Point mutations in a minibinder against an Actinomycetes carrier domain-containing protein

The target was a carrier domain-containing protein from Actinomycetes, possibly a single domain of the full protein. Its binding site was mostly helical and combined a hydrophobic patch with several acidic side chains.

Target sequence: MFELLKSVMSEVLLLDVDGVRPDALREDAGLDSLAVVELSMVLSQHHGIEVTDDELFELDTVAEIVALMEQRKRTAA

Starting design, a 91-residue minibinder: SDDDDEEVREVRRLALEIMRRLVGLRFRVVELARDERSADEARELIRLFPEVFRAARDLFDNPPRNRDWRARIAEAARSVDRLERLYRRVA

Backbone model:
């Protein structure tokens, strides 16, 4: 899941993910307000991971985003 | 105060809705840019997005503490409406 998030960040959002660690702050990883809106739409529309931008704004770190993604992937069935 | 907090949440909610509309519309315009029949018009339309994105993002990230935010939200919403109308002409 962390590798999927990084691939979306680099290939869709065009962010530099080489130095991104799980404990990185969301904003330090380049996920500003616009990037969060784009991320939530791509994850929901293209990956079947139903997370909203409101939910992502409440998270502090990349690891928390990954945990939410994993939770939503498991409950989407 | 409770009133100020409620207004900040409202500004953020409205700005977020504008950003959602902009992101969705931009995806559609990028698809038009792949079609040679509309590529030039689609690329011109793409050039209009950064200013409207910046306005909505600033309202979300730095909600104003005064009452001018309603005018700024209304202006951003009108800009999105204009972009949607231009998209329909190209599509």
């Amino acid at each position: 899941m962390f590798e999927l998030l990084k691939s979306v960040m680099s290939e869709v959002l065009l962010l530099d993910v080489d130095g991104v660690r799980p404990d990185a702050l969301r904003e330090d990883a380049g996920l500003d307000s616009l990037a969060v809106v784009e991320l939530s739409m791509v994850l929901s529309q293209h990956h079947g991971i139903e997370v909203t931008d409101d939910e992502l704004f409440e998270l502090d770190t990349v690891a928390e985003i990954v945990a939410l993604m994993e939770q939503r992937k498991r409950t989407a069935a | 105060s409770d009133d100020d907090d409620e207004e900040v949440r409202e500004v953020r909610r409205l700005a977020l809705e504008i950003m959602r509309r902009l992101v969705g519309l931009r995806f559609r315009v990028v698809e038009l840019a792949r079609d040679e029949r509309s590529a030039d018009e689609a690329r011109e339309l793409i050039r209009l997005f950064p200013e409207v994105f910046r306005a909505a993002r600033d309202l979300f990230d730095n909600p104003p503490r005064n009452r001018d935010w309603r005018a700024r939200i209304a202006e951003a919403a009108r800009s999105v409406d204009r972009l949607e109308r231009l998209y329909r002409r190209v599509a």

In binder helix 1, L16 lay against target D53 and F57, while V23 and F27 together covered target V37, E38, M41 and V42. Binder R20 touched target M41 and formed salt bridges with D53 and D54, and binder R26 paired with target E38. In helix 2, F53 rested on target L34 and F60 on target S33 and F57, while R57 paired with target D32 and D61 hydrogen-bonded to target S33.

All structures and mutational effects were computed predictions, not measurements. Each trial introduced a mutation into the working design, the best sequence up to that point.

Trial 1. Variant V23->R showed a large loss in predicted affinity. Binder V23 had nestled against target V37, E38 and M41, whereas the arginine variant could not be placed on the target with confidence. A long, charged side chain probably fitted poorly into this largely nonpolar spot, despite the nearby glutamate. V23 was retained.

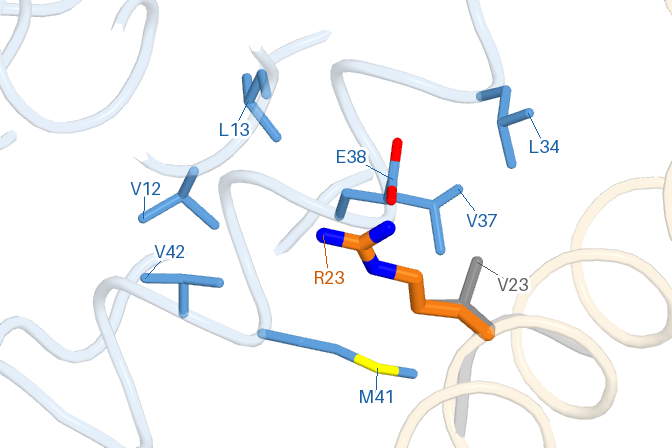
V23->R laid onto the earlier design's pose, with the old side chain in gray, the new one in orange and target residues, including V37, E38 and M41, in blue. These views use one predicted model apiece and draw its polar contacts as dashes; only those that persist from model to model count as bonds in the text.

Trial 2. The F53->E variant's modelled grip on the target was far tighter than before. Binder F53 had leaned on target L34, and the glutamate did the same without gaining a polar partner. Its methylene groups may have supplied enough packing while the carboxylate faced solvent, but the contacts did not explain so large a gain. F53->E entered the working design.

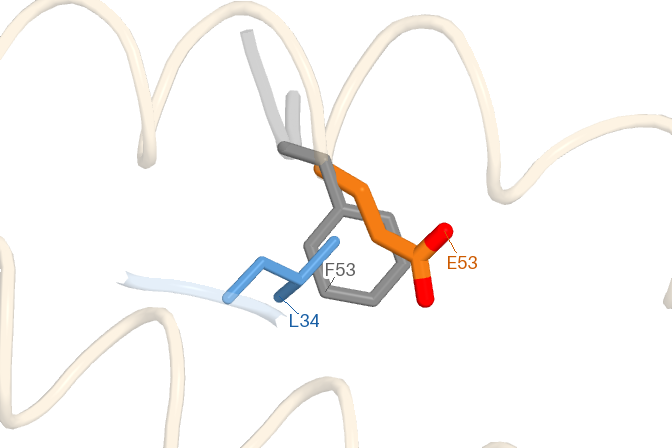
Binder mutation F53->E beside target L34.

Trial 3. Binding after R20->K was predicted to be weaker. Binder R20 had bridged target D53 and D54, but lysine paired only with D53. The lysine also touched target M41, and binder L16 gained contact with target D53. Arginine's broad guanidinium group can span neighbouring carboxylates more readily than lysine's amine, which probably accounted for the difference. R20 was kept.

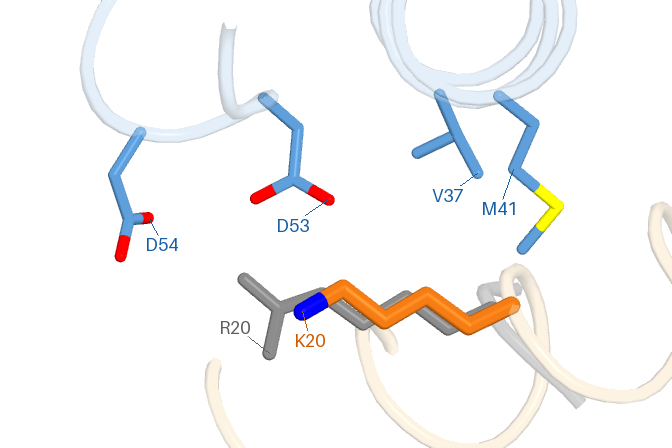
Binder mutation R20->K with target V37, M41, D53 and D54.

Trial 4. The E41->A variant was computed to perform about on par with the working design. Binder position 41, in helix 2, made no stable contact with the target as either glutamate or alanine, consistent with a side chain that contributed little to the interface. The mutation was not carried forward.

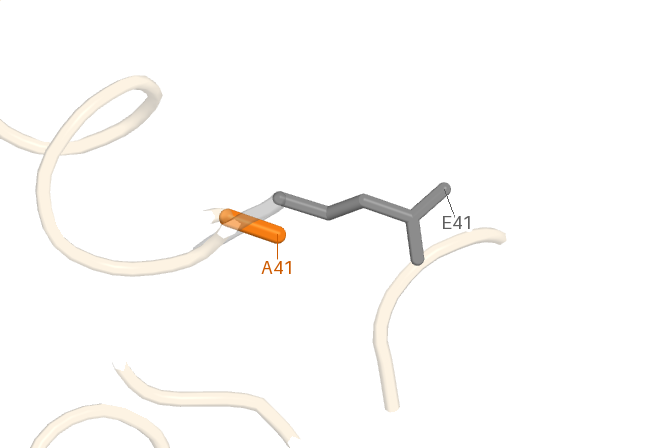
Binder mutation E41->A, with no target residue close enough to be drawn.

Trial 5. Variant V80->A brought a gain in predicted affinity. Binder position 80 lay in helix 3, and neither side chain engaged the target steadily. Elsewhere, binder R57 began to pack against target L34. The smaller, helix-favoring alanine may have let the binder's helices settle differently, although such an indirect effect remained conjecture. V80->A joined F53->E in the working design.

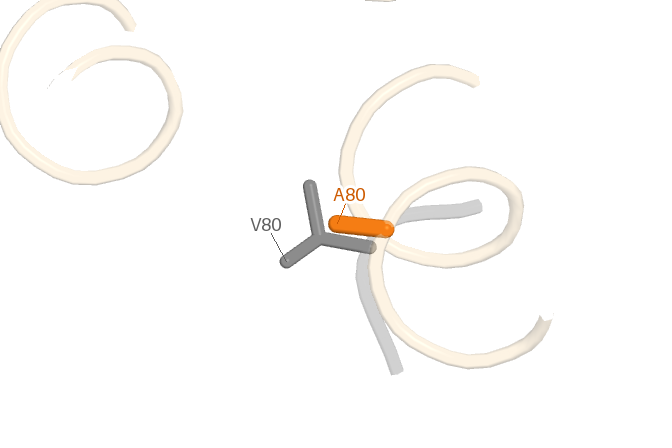
Binder mutation V80->A, with no target residue within drawing range.

Trial 6. The R20->H variant's predicted hold on the target was much looser than before. Histidine lay against target V37, M41 and D53 and hydrogen-bonded to D53, and binder L16 also picked up target D53. However, arginine's salt bridges to target D53 and D54 were gone. A shorter, mostly neutral ring apparently could not replace that charge pairing, even with added packing. The mutation was discarded.

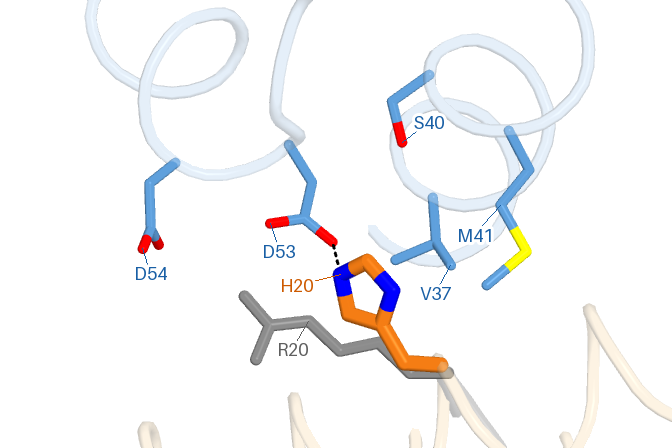
Binder mutation R20->H near target V37, M41, D53 and D54.

Trial 7. Computed binding after D61->E was about the same. Like the aspartate, binder E61 hydrogen-bonded to target S33, and it also packed against that serine and bonded to its backbone. The longer side chain brought its negative charge close to target D32, so repulsion may have cancelled the benefit. D61 stayed in place.

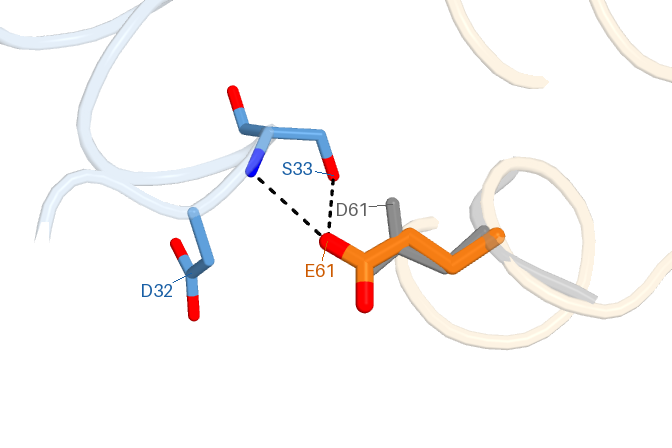
Binder mutation D61->E with target D32 and S33.

Trial 8. The R26->W variant was predicted to perform worse than the working design. Binder R26 had formed a salt bridge with target E38, while tryptophan found no lasting contact. In addition, binder E53 now lay near the like-charged target E38, and binder R57 lost its packing on target L34. Removing the positive partner of target E38 was the likeliest cause. R26 was retained.

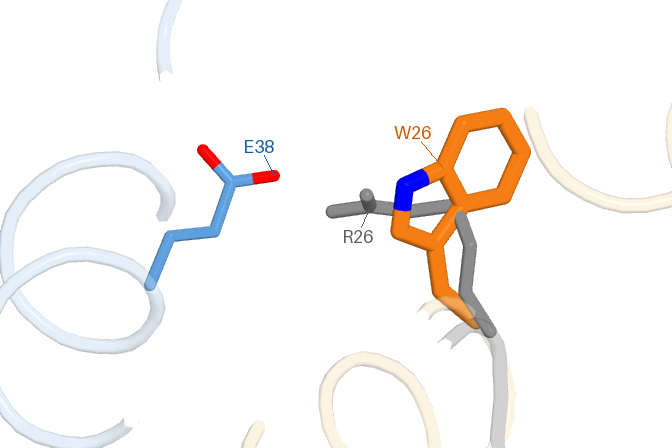
Binder mutation R26->W beside target E38.

Trial 9. Variant F27->L gave a gain in computed affinity. Binder F27 had contacted target E38, M41 and V42, and leucine kept to the hydrophobic M41 and V42. Binder M19 also lost contact with target S33. The smaller aliphatic side chain may have fitted the nonpolar surface without crowding the glutamate. F27->L was carried forward with F53->E and V80->A.

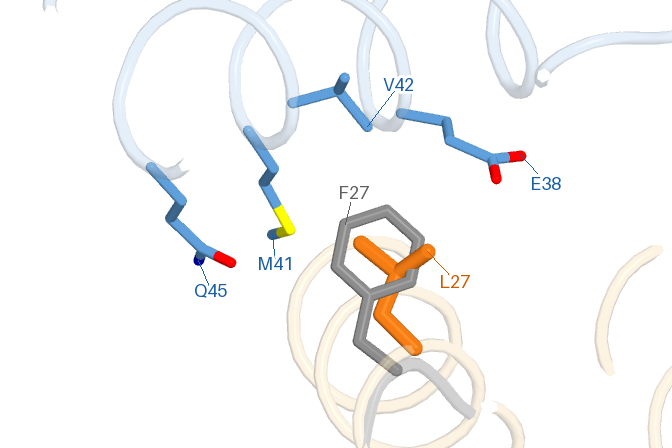
Binder mutation F27->L with target E38, M41, V42 and Q45.

Trial 10. The R20->F variant's grip was predicted to be far looser than before. Binder R20 had rested on target M41 while bridging D53 and D54, and with phenylalanine no reliable bound arrangement emerged. A rigid, uncharged ring was presumably a poor partner for the two aspartates. The working design was unchanged.

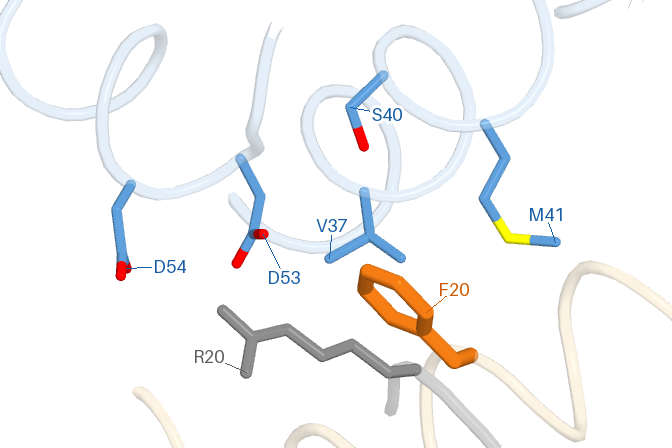
Binder mutation R20->F shown with target V37, M41, D53 and D54.

Trial 11. Modelled binding after R20->I was weaker. Isoleucine preserved the contact with target M41 and added V37, but could not form arginine's salt bridges with target D53 and D54. The extra hydrophobic contact appeared insufficient to repay their loss, and the mutation was dropped.

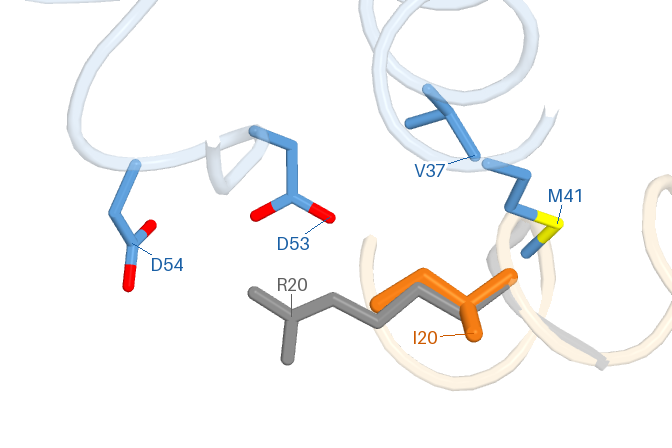
Binder mutation R20->I alongside target V37, M41, D53 and D54.

Trial 12. The R20->L variant performed far worse than the working design in the prediction. Like isoleucine, leucine touched target V37 and M41 and gave up both salt bridges, which was probably the main cost. Binder L16 also came away from target F57, possibly contributing to the steeper decline. R20 was again kept.

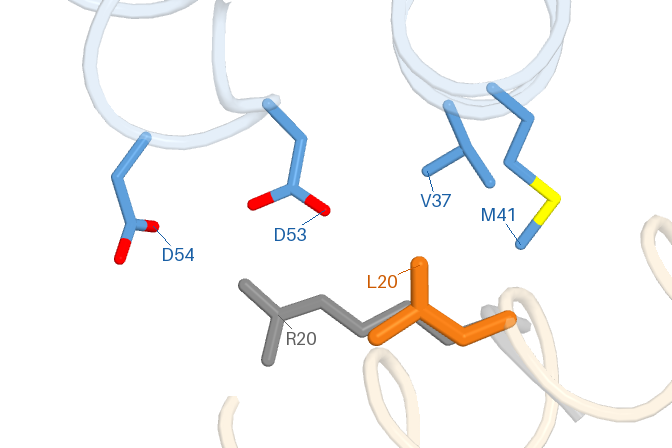
Binder mutation R20->L with target V37, M41, D53 and D54.

Trial 13. Variant R26->L showed a large loss in expected affinity. The salt bridge to target E38 disappeared, leucine made no persistent contact in its place, and binder L16 no longer reached target F57. Together with the tryptophan result, this suggested that the position needed arginine's charge and reach. The mutation was not adopted.

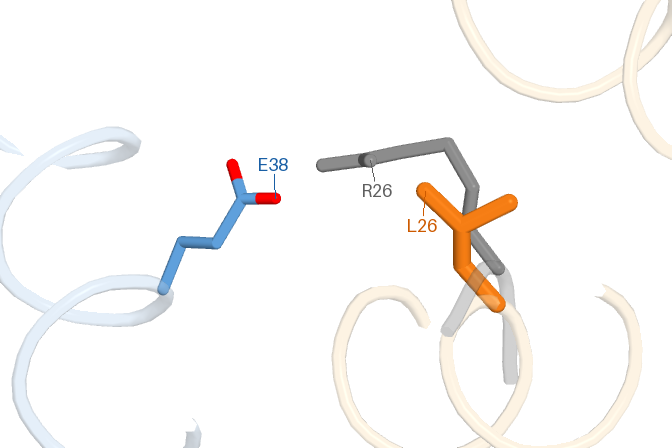
Binder mutation R26->L beside target E38.

Trial 14. The R57->Y variant's computed hold on the target was much looser than before. Binder R57 had paired with D32 in a target loop and lain against target L34. Tyrosine contacted target D32, S33 and L34, and binder M19 regained target S33, but the salt bridge was lost. Broader packing again seemed a poor substitute for a complementary charge. R57 was retained.

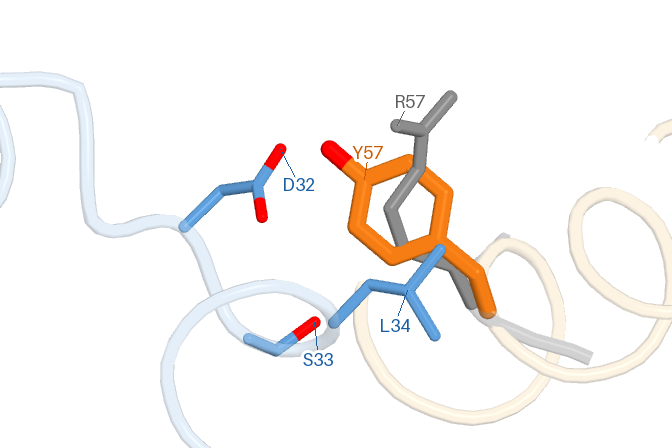
Binder mutation R57->Y with target D32, S33 and L34.

Trial 15. Binding after E53->R was predicted to be far weaker. Arginine maintained the contact with target L34 and even formed a salt bridge with target E38, while binder R20 lost its packing on target M41. These contacts did not readily explain the decline. One possibility was that another positive charge was unfavorable on a binder face already carrying R26 and R57. E53 was kept.

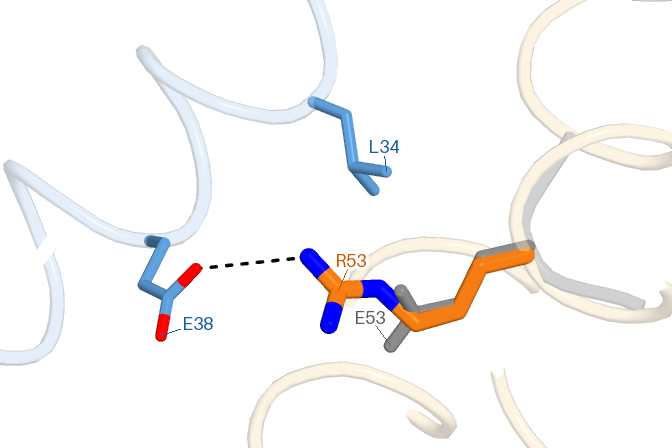
Binder mutation E53->R with target L34 and E38.

Trial 16. The E53->G variant was computed to perform worse than the working design. Glycine only grazed target L34, against which the glutamate had packed. Binder L16 and R20 lost contact with target F57 and M41, respectively, while binder M19 gained target S33. Reduced packing and glycine's tendency to loosen helices could both have contributed. The mutation was discarded.

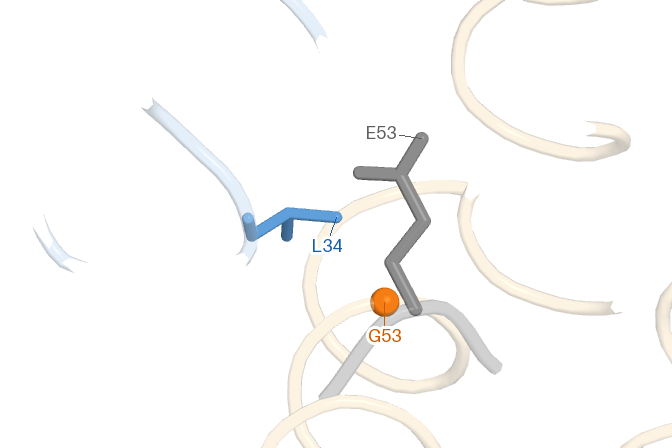
Binder mutation E53->G beside target L34.

The best design overall was that of trial 9, which combined F27->L, F53->E and V80->A. It was predicted to bind far better than the starting design, and its interface was modelled with confidence.

Final design: SDDDDEEVREVRRLALEIMRRLVGLRLRVVELARDERSADEARELIRLFPEVERAARDLFDNPPRNRDWRARIAEAARSADRLERLYRRVA

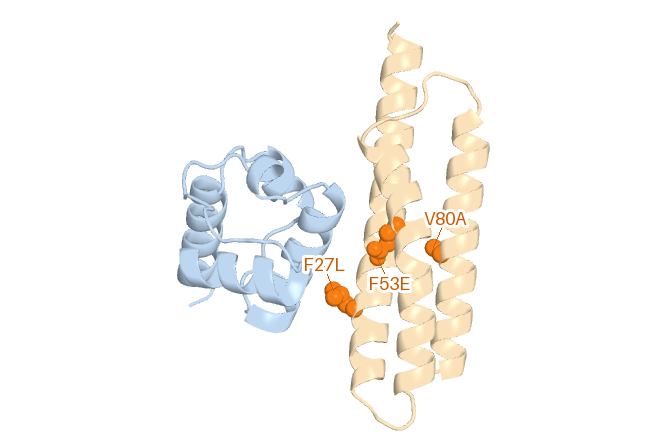
The final complex, with the target in pale blue, the binder in pale orange and the side chains that differ from the start as orange spheres.

Overall, the predictions favored a binder that met the target's acidic residues with arginines: R20 for target D53 and D54, R26 for target E38, and R57 for target D32. Every replacement tried at these positions lowered predicted binding, even lysine at position 20. Over target V37, M41 and V42, they favored modest aliphatic side chains, namely binder V23 and L27. Beside target L34, glutamate was preferred at binder position 53 over phenylalanine, arginine and glycine, and away from the interface alanine was preferred to valine at binder position 80, both for uncertain reasons.

The remaining interface was carried by hydrophobic binder residues that were never varied (L16 on target F57, M19 on target L34, and F60 on target S33 and F57) and by a hydrogen bond to target S33 from binder position 61, where aspartate and glutamate served about equally. The predictions argued against placing a large charged residue at binder position 23, trading salt bridges for hydrophobic or aromatic packing, or assuming that an added contact must improve a design.